# Binder design against a SnoaL-like domain protein

The binder covered a patch of a SnoaL-like domain-containing protein from the Terrabacteria group. This surface combined helices bearing a tyrosine, acidic residues and exposed glycines with loops rich in glycine and proline.

Target sequence: MSTDVVRTWKALWDGDYSVAASLIDPGIQVHASMADGSDGSEIKGVEGMVGWIGQIRGPSPDLTFEIEVGPIAQDNLIALRWRATGTYAGGFPGANAPAGTQIDFTGIDILRVRDGRVVEYWLNSDMQRLFRQLHVQG

Starting sequence of the 90-residue minibinder: GKKKLKKKLKKFKKKADKIIDKFMKKAKKSPNPFEVVGLKAKVFGSMAVILYRFGPNAPPEDRKEFRKQYRKQYEKFQKKFAKLLKKYSQ

Here is the predicted structure of the unmutated complex.
């Protein structure tokens, strides 16, 4: 059960948006520390999730997520630690790194699942590591 | 058949080109390179949503063709934006 959701979740973050409608609950609540200081609460529905993932993937279209730890499941919650790797193609706000720079950073997802759909999502990622890799100002 | 898919791909290309053109107009008017890069992020999000809208409702074989067209639009946009960003590195 948790393995199927996690496999599909990885596929979504790897850019296979064809799984989004069956995986994401339309009422999904997102909790994420965004670069602009917002908390992800403006991300609404399946299209909001797809748009947000597209923004994240845009600077590195070969971005790939691998699970380093987990999934760890209890009740309706799934936690996992991932590692994202890719090649920077430009376009990250404030970045001074050239295209071709390697991206390699980690994070943790916590998913609340109901009827095989993600209804709530907490994201914490090592953005400072990414910012250092991309030479982001500030 | 082939005419139906070709027409849908043309519609997808047109929508993607319209998004790219709209943001490129805004980017060309901006004196601030950070605003220009921020506009690029919005293009990526919008193009992902367009791909999502065409992909899930298409037969599996057709989804591959939409992904191919998306890649073409992505590469076109990347080239245009790379040229624009060079004017800020002078």
């Amino acid at each position: 059960m948790s393995t199927d959701v996690v496999r599909t979740w990885k596929a979504l973050w790897d850019g296979d948006y064809s799984v989004a409608a069956s995986l994401i609950d339309p009422g999904i609540q997102v909790h994420a520390s965004m670069a602009d200081g917002s908390d992800g609460s403006e991300i609404k529905g399946v299209e909001g999730m797809v748009g947000w993932i597209g923004q994240i993937r845009g600077p590195s279209p070969d971005l790939t997520f691998e699970i380093e730890v987990g999934p760890i499941a209890q009740d309706n919650l799934i936690a996992l630690r991932w590692r994202a790797t890719g090649t920077y193609a430009g376009g990250f706000p404030g970045a001074n790194a050239p295209a071709g720079t390697q991206i390699d950073f980690t994070g943790i997802d916590i998913l609340r699942v109901r009827d095989g759909r993600v209804v709530e999502y907490w994201l914490n990622s090592d953005m400072q590591r990414l910012f250092r890799q991309l030479h982001v100002q500030g | 058949g082939k005419k139906k898919l070709k027409k849908k791909l043309k519609k997808f290309k047109k929508k993607a080109d319209k998004i790219i053109d709209k943001f490129m107009k805004k980017a060309k008017k901006s004196p601030n390179p950070f605003e220009v890069v921020g506009l690029k992020a919005k293009v990526f999000g919008s193009m992902a949503v367009i791909l999502y809208r065409f992909g899930p409702n298409a037969p599996p074989e057709d989804r591959k063709e939409f992904r191919k067209q998306y890649r073409k639009q992505y590469e076109k946009f990347q080239k245009k934006f790379a040229k624009l960003l060079k004017k800020y590195s002078q």

Every structure and outcome here was computed, and none was confirmed by experiment. The binder faced the target with its second helix, which included positions 34 to 56, and its third, which included positions 63 to 81. Each mutant was built from and compared with the parent sequence, meaning the best design up to that point. All changes were in the binder.

## 1. A41S/A48S

Binder A41 grazed target Q55, and A48 rested against target Y17. The mutant outperformed the starting design in silico and became the parent sequence. S48 kept the packing and added a hydrogen bond to target Y17, while S41 still only brushed Q55. Binder V37 lost its packing on target G91. Serine offers a hydroxyl with little added bulk, which may explain the gain, though neither change was tested alone.

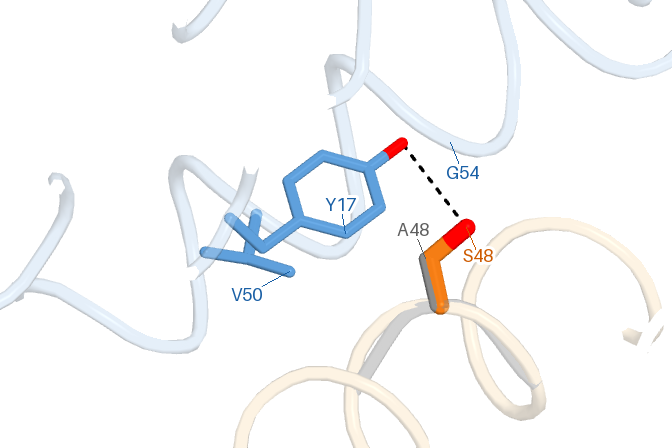
A48S beside target Y17, V50 and G54, with the old side chain gray, the new one orange and target residues blue. Each close-up shows one of several predicted models, with close polar atoms joined by dashes; the description keeps to bonds found in a majority of the models.

## 2. F44L/V49R

In the parent sequence, F44 lay over target G58 and P59, and V49 touched target E47. By the model, this mutant was far less likely to bind, and it had no reliable placement on the target. Arginine might have paired with the glutamate, but its long side chain may have fitted poorly between the helices. Branched leucine may also have sat badly on backbone that had accommodated a flat ring.

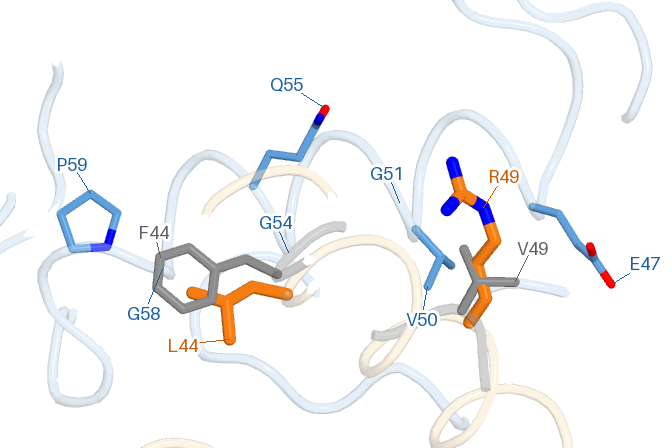
F44L and V49R near target E47, V50, G58 and P59.

## 3. L51F/R63D

Binder L51 packed against target Y17, and R63 against target S18. The pair of changes underperformed badly in silico, leaving the binder's position uncertain. Phenylalanine may have crowded the tyrosine, and aspartate may have been repelled by an acidic region that included target D14 and D16.

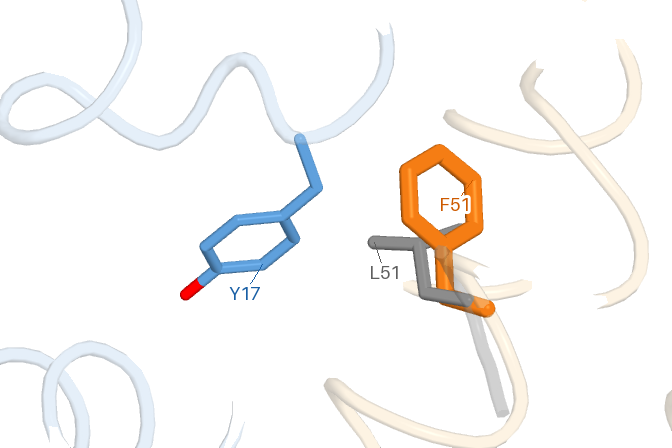
L51F next to target Y17.

## 4. G45I/Y52N

Binder G45 sat in light contact with target G51, G54 and Q55, while Y52 spread across target Y17, A20, A21, V46, E47 and V50. The model rated the mutant much less likely to bind and could not settle on a complex. Small, polar asparagine probably could not cover the tyrosine's largely nonpolar site, and isoleucine added bulk where the helices ran close together.

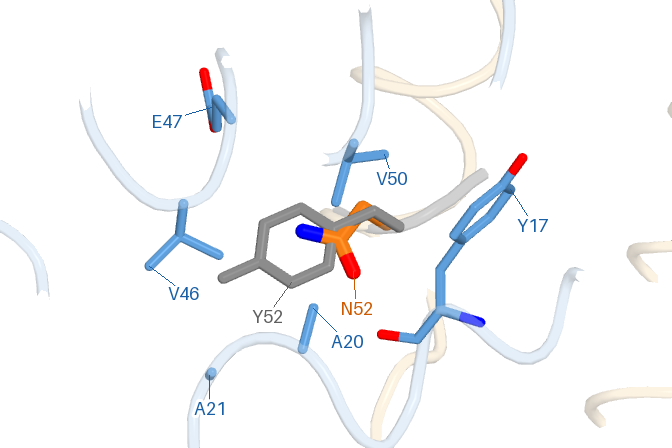
Y52N laid onto the parent's pose, among target Y17, A20, A21, V46, E47 and V50.

## 5. S41Q/G45S/R53M

Binder S41 and G45 both skimmed the target helix around Q55, and R53 formed a salt bridge with target E47. In silico, the mutant fell far short of the parent sequence, with no dependable docking. Methionine could not supply the charge pair, and the other changes enlarged residues facing the target helix. Any of these could have been responsible.

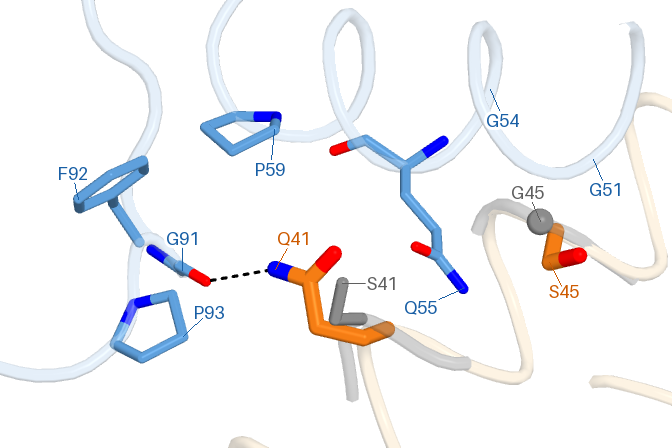
G45S and S41Q near target G51, G54, Q55 and P59.

## 6. K40V/Y52A

Binder K40 leaned on target G91, and Y52 occupied its broad site between target Y17 and V46. This mutant was also far less likely to bind, by the model, which found no convincing arrangement for it. Alanine would have left most of the tyrosine's site empty, a plausible cause of the loss, although valine also lacked lysine's reach toward the loop.

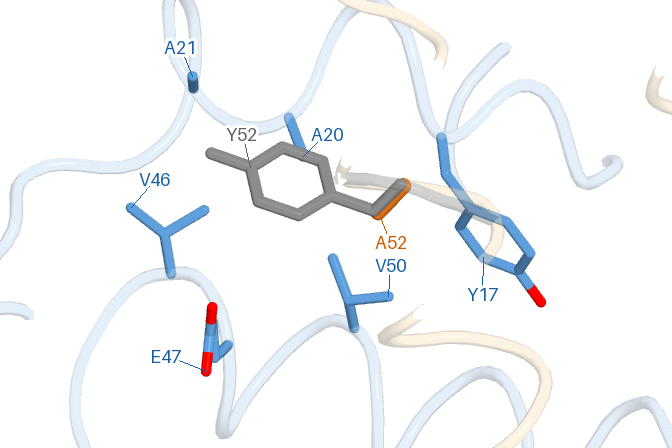
Y52A facing target Y17, A20, A21, V46, E47 and V50.

## 7. F44N/P56K/R63I

Binder F44 covered target G58 and P59, P56 just reached target S18, and R63 packed on that same serine. The mutant outperformed the parent sequence by a wide margin in silico, and all three changes were carried forward.

N44 hydrogen-bonded to the backbone of target G54 and packed on G54 and G58. I63 stayed against target S18, while K56 made no lasting contact. Binder K40 traded its packing on target G91 for a hydrogen bond to the backbone of A89, and S41 now packed on target Q55 and bonded to its backbone. Binder Y52 lost touch with target Y17.

Glycines leave a helix's backbone accessible, which may have suited asparagine's short amide. Removing a proline may also have steadied the binder's helix, so the credit could not be assigned to one change.

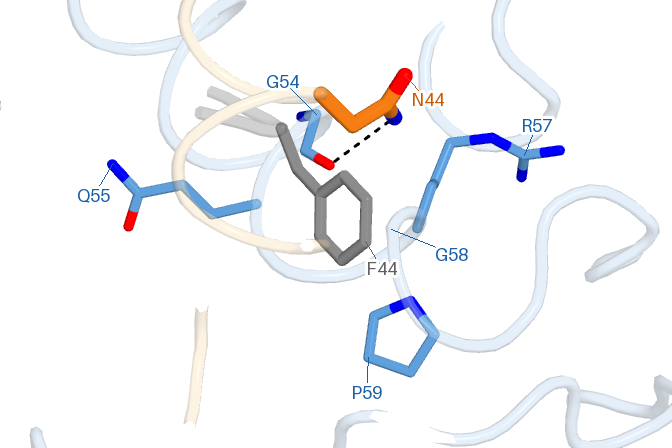
F44N against target G54, Q55, G58 and P59.

## 8. G38T/S48L

Binder G38 lay at the edge of target G91 and P93, and S48 packed on and hydrogen-bonded to target Y17. Binding became far less likely, by the model, and no trustworthy pose emerged. Both changes put larger side chains close to the target, suggesting crowding. Leucine also gave up the hydrogen bond.

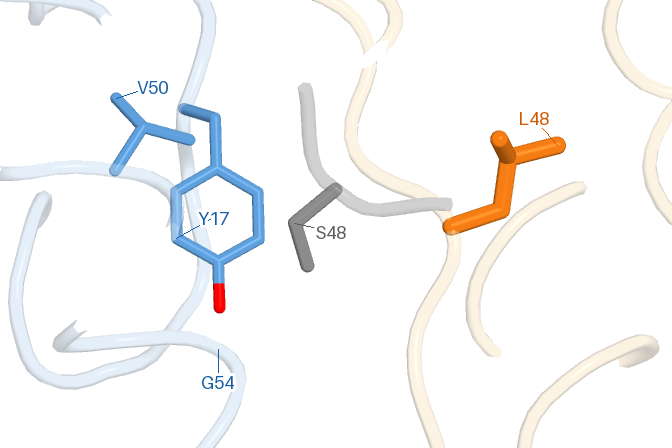
S48L beside target Y17, V50 and G54.

## 9. S41T/K56E

Binder S41 packed on target Q55 and bonded to its backbone, whereas K56 had no regular partner. The mutant underperformed severely in silico and could not be placed with confidence. Threonine retained a hydroxyl, but its extra methyl may have disturbed a close fit. Glutamate reversed a charge near an acidic surface, which could matter even without direct contact.

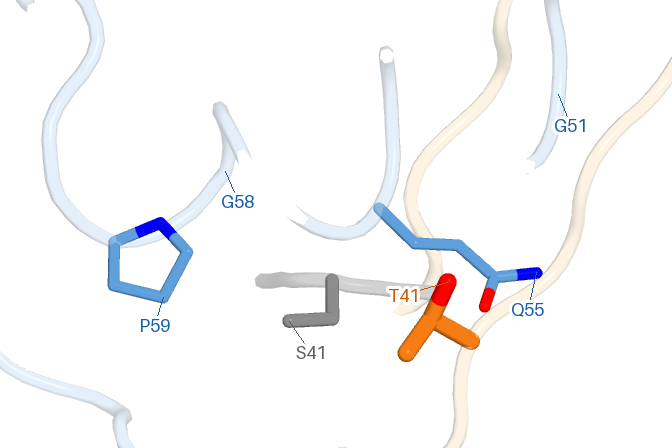
S41T laid onto the parent's pose, near target G51, Q55, G58 and P59.

## 10. V49L/R67Y

Binder V49 touched target E47, and R67 made a salt bridge with target D16. By the model, the mutant was much less likely to bind than the parent sequence.

L49 nevertheless packed on target E47, V50 and G51, and Y67 packed on target G15 and hydrogen-bonded to the backbones of G15 and Y17. Binder Y52 regained target Y17. Binder Q78 replaced K40 as the partner of the target A89 backbone, K40 returned to target G91, and S41 lost its hold on target Q55. The larger leucine may have shifted the helix, and the salt bridge was gone, but the contacts did not clearly explain so large a drop.

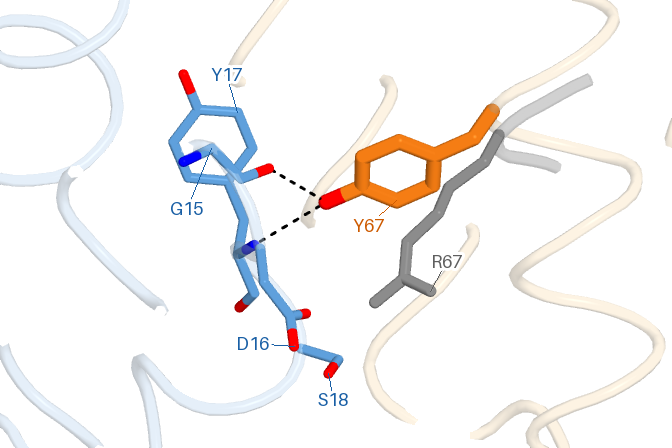
R67Y beside target G15, D16, Y17 and S18.

## 11. G45L/F81K

Binder G45 lightly met target G51, G54 and Q55, and F81 rested on target G91. A steep underperformance followed in silico, with the binding geometry unresolved. Leucine probably needed more room than the helices allowed, while lysine replaced a flat ring on the glycine loop with a flexible, charged chain.

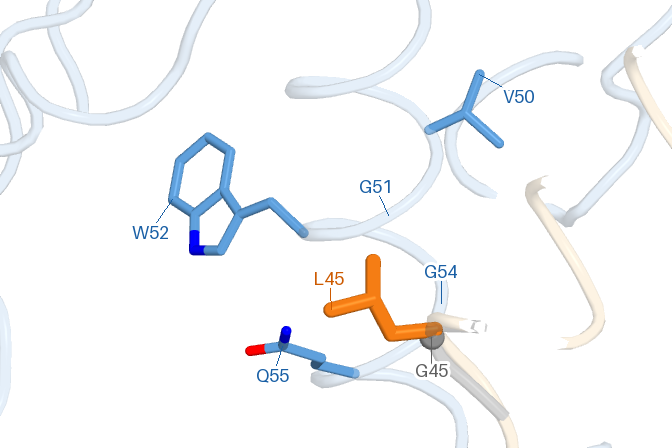
G45L laid onto the parent's pose, facing target V50, G51, G54 and Q55.

## 12. G45T/Y52G/R53K

Binder G45 faced target G51, G54 and Q55, Y52 covered target A20, A21, V46, E47 and V50, and R53 packed on and paired with target E47. The model judged the mutant far less likely to bind and gave no firm orientation. Lysine preserved the positive charge, so the likelier causes were threonine's bulk and the loss of the tyrosine ring.

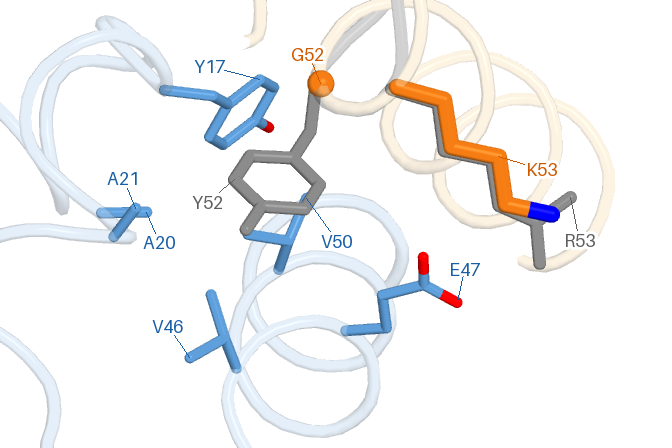
Y52G and R53K laid onto the parent's pose, near target Y17, A21, V46, E47 and V50.

## 13. K40Q/S41H

Binder K40 packed on target G58 and bonded to the backbone of A89, while S41 engaged target Q55. This combination greatly underperformed the parent sequence in silico.

Q40 packed on target G91 instead, and H41 still packed on and hydrogen-bonded to target Q55. Binder Y52 and Y74 gained packing on target Y17 and G58, respectively, but N44 lost both its bond and its packing with target G54. Histidine may have pushed the helices apart, and the loss of lysine's charge may have added to the cost.

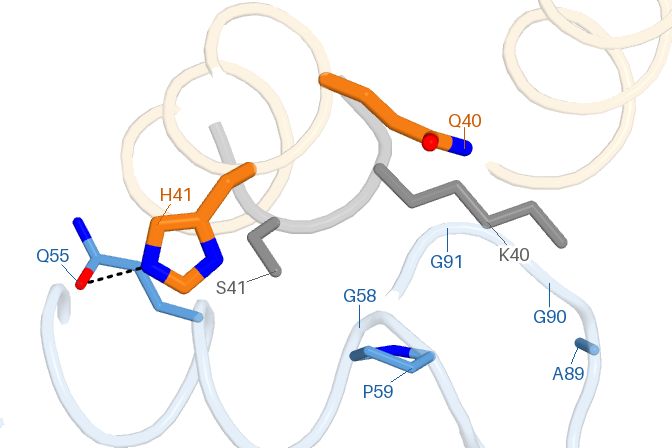
S41H and K40Q near target Q55, G58, A89 and G91.

## 14. G45L/R53Y

Binder G45 lay close to target G51, G54 and Q55, and R53 held its salt bridge to target E47. With these changes, binding was far less likely by the model, and no credible complex formed. Tyrosine could not replace the charge pair. Every substitution of G45 had now accompanied a large loss, suggesting little room there, although none was made alone.

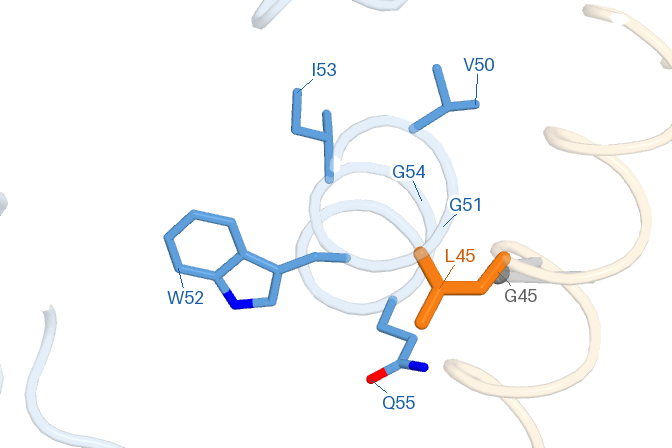
G45L laid onto the parent's pose, against target V50, G51, G54 and Q55.

## 15. S48A/G55V

Binder S48 packed on and hydrogen-bonded to target Y17, and binder G55 had no consistent contact. The mutant was more likely to bind, by the model, and replaced the parent sequence.

A48 packed on target Y17 and V50, and V55 on target Y17 and S18. Binder V49, Y52 and Y74 gained packing on target V50, Y17 and G58, respectively. Binder K40 lost its bond to target A89, and S41 its bond and packing with target Q55. Fuller nonpolar cover around Y17 probably outweighed these losses. The S48 hydrogen bond was therefore dispensable, at least with V55 present.

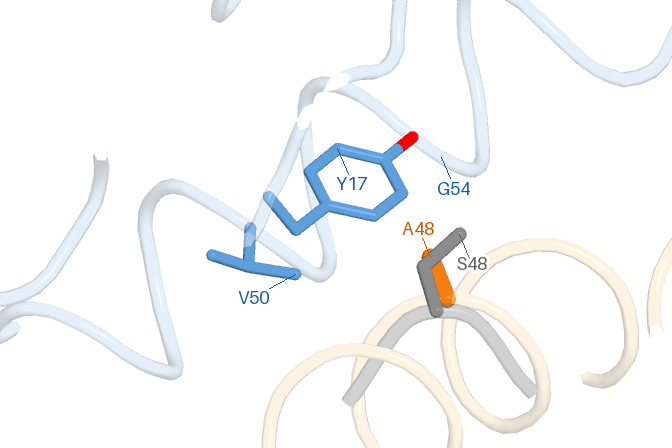
S48A beside target Y17, V50 and G54.

## 16. K40Q/Q78R

Binder K40 now only skirted target G58, G90 and G91, while Q78 hydrogen-bonded to the backbone of target A89. The mutant underperformed in silico and was set aside. Q40 and R78 made only glancing contact with target G91 and A89, respectively, and binder V37 lost its packing on G91. A looser hold on this loop was a plausible cause.

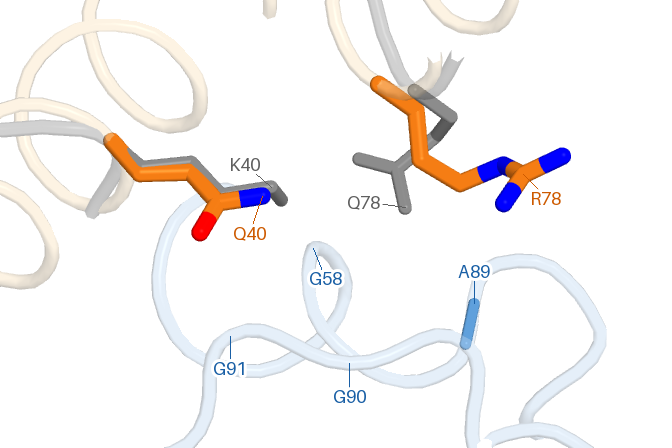
Q78R and K40Q near target G58, A89, G90 and G91.

## 17. F34V/R67Q/Q78H

Binder F34 grazed target G94, R67 packed on target D16, and Q78 bonded to the backbone of target A89. By the model, the mutant was about as likely to bind as the parent sequence, which was retained. V34 had no persistent contact, Q67 brushed target G15 and D16, and H78 packed on target A89. These positions appeared tolerant, with histidine's packing perhaps offsetting the lost bond.

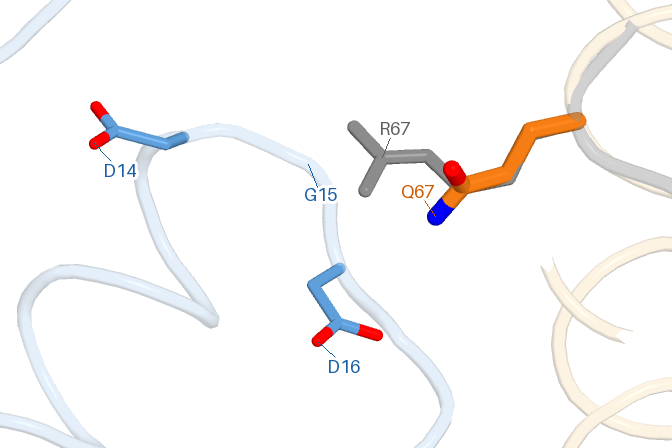
R67Q beside target D14, G15 and D16.

## The final design

Mutant 15 was the best overall, carrying A41S/F44N/G55V/P56K/R63I relative to the start. It far outperformed the starting design in silico, and its interface was predicted with confidence.

Final sequence: GKKKLKKKLKKFKKKADKIIDKFMKKAKKSPNPFEVVGLKSKVNGSMAVILYRFVKNAPPEDIKEFRKQYRKQYEKFQKKFAKLLKKYSQ

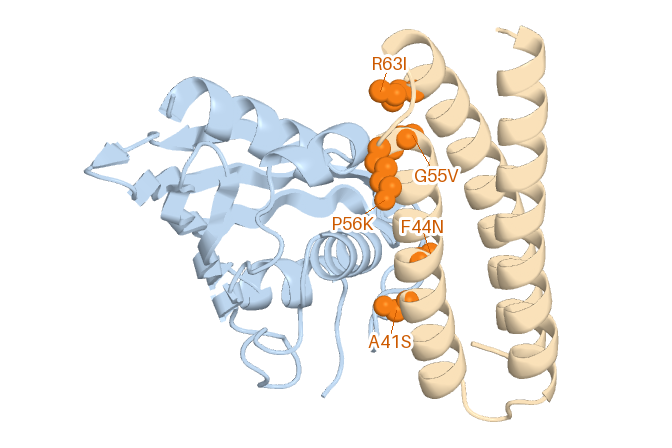
The final complex, with the target pale blue, the binder pale orange and side chains that differ from the start shown as orange spheres.

## What the predictions favored

The predictions favored nonpolar cover around target Y17 and V50. Binder Y52 supplied a large aromatic ring, supported by A48, V49, L51 and V55, with I63 on target S18. At the edge, binder R53 supplied a positive partner for target E47.

Opposite the glycine-rich target helix, the preference was for small residues: glycine at binder position 45, serine at 41, alanine or serine at 48, and a short polar asparagine at 44. Binder Y74 bonded to the backbone of target G58 and packed on P61, alongside R71. The target loop from A89 to P93 took nonpolar packing from binder V37 and F81, plus a backbone hydrogen bond from Q78 or packing from histidine there.

The predictions argued against shrinking binder Y52, removing the charge of R53, adding bulk at 38, 41, 45, 48, 49 or 51, and placing acidic residues at 56 or 63. Because changes always came in groups, each of these preferences remained an inference.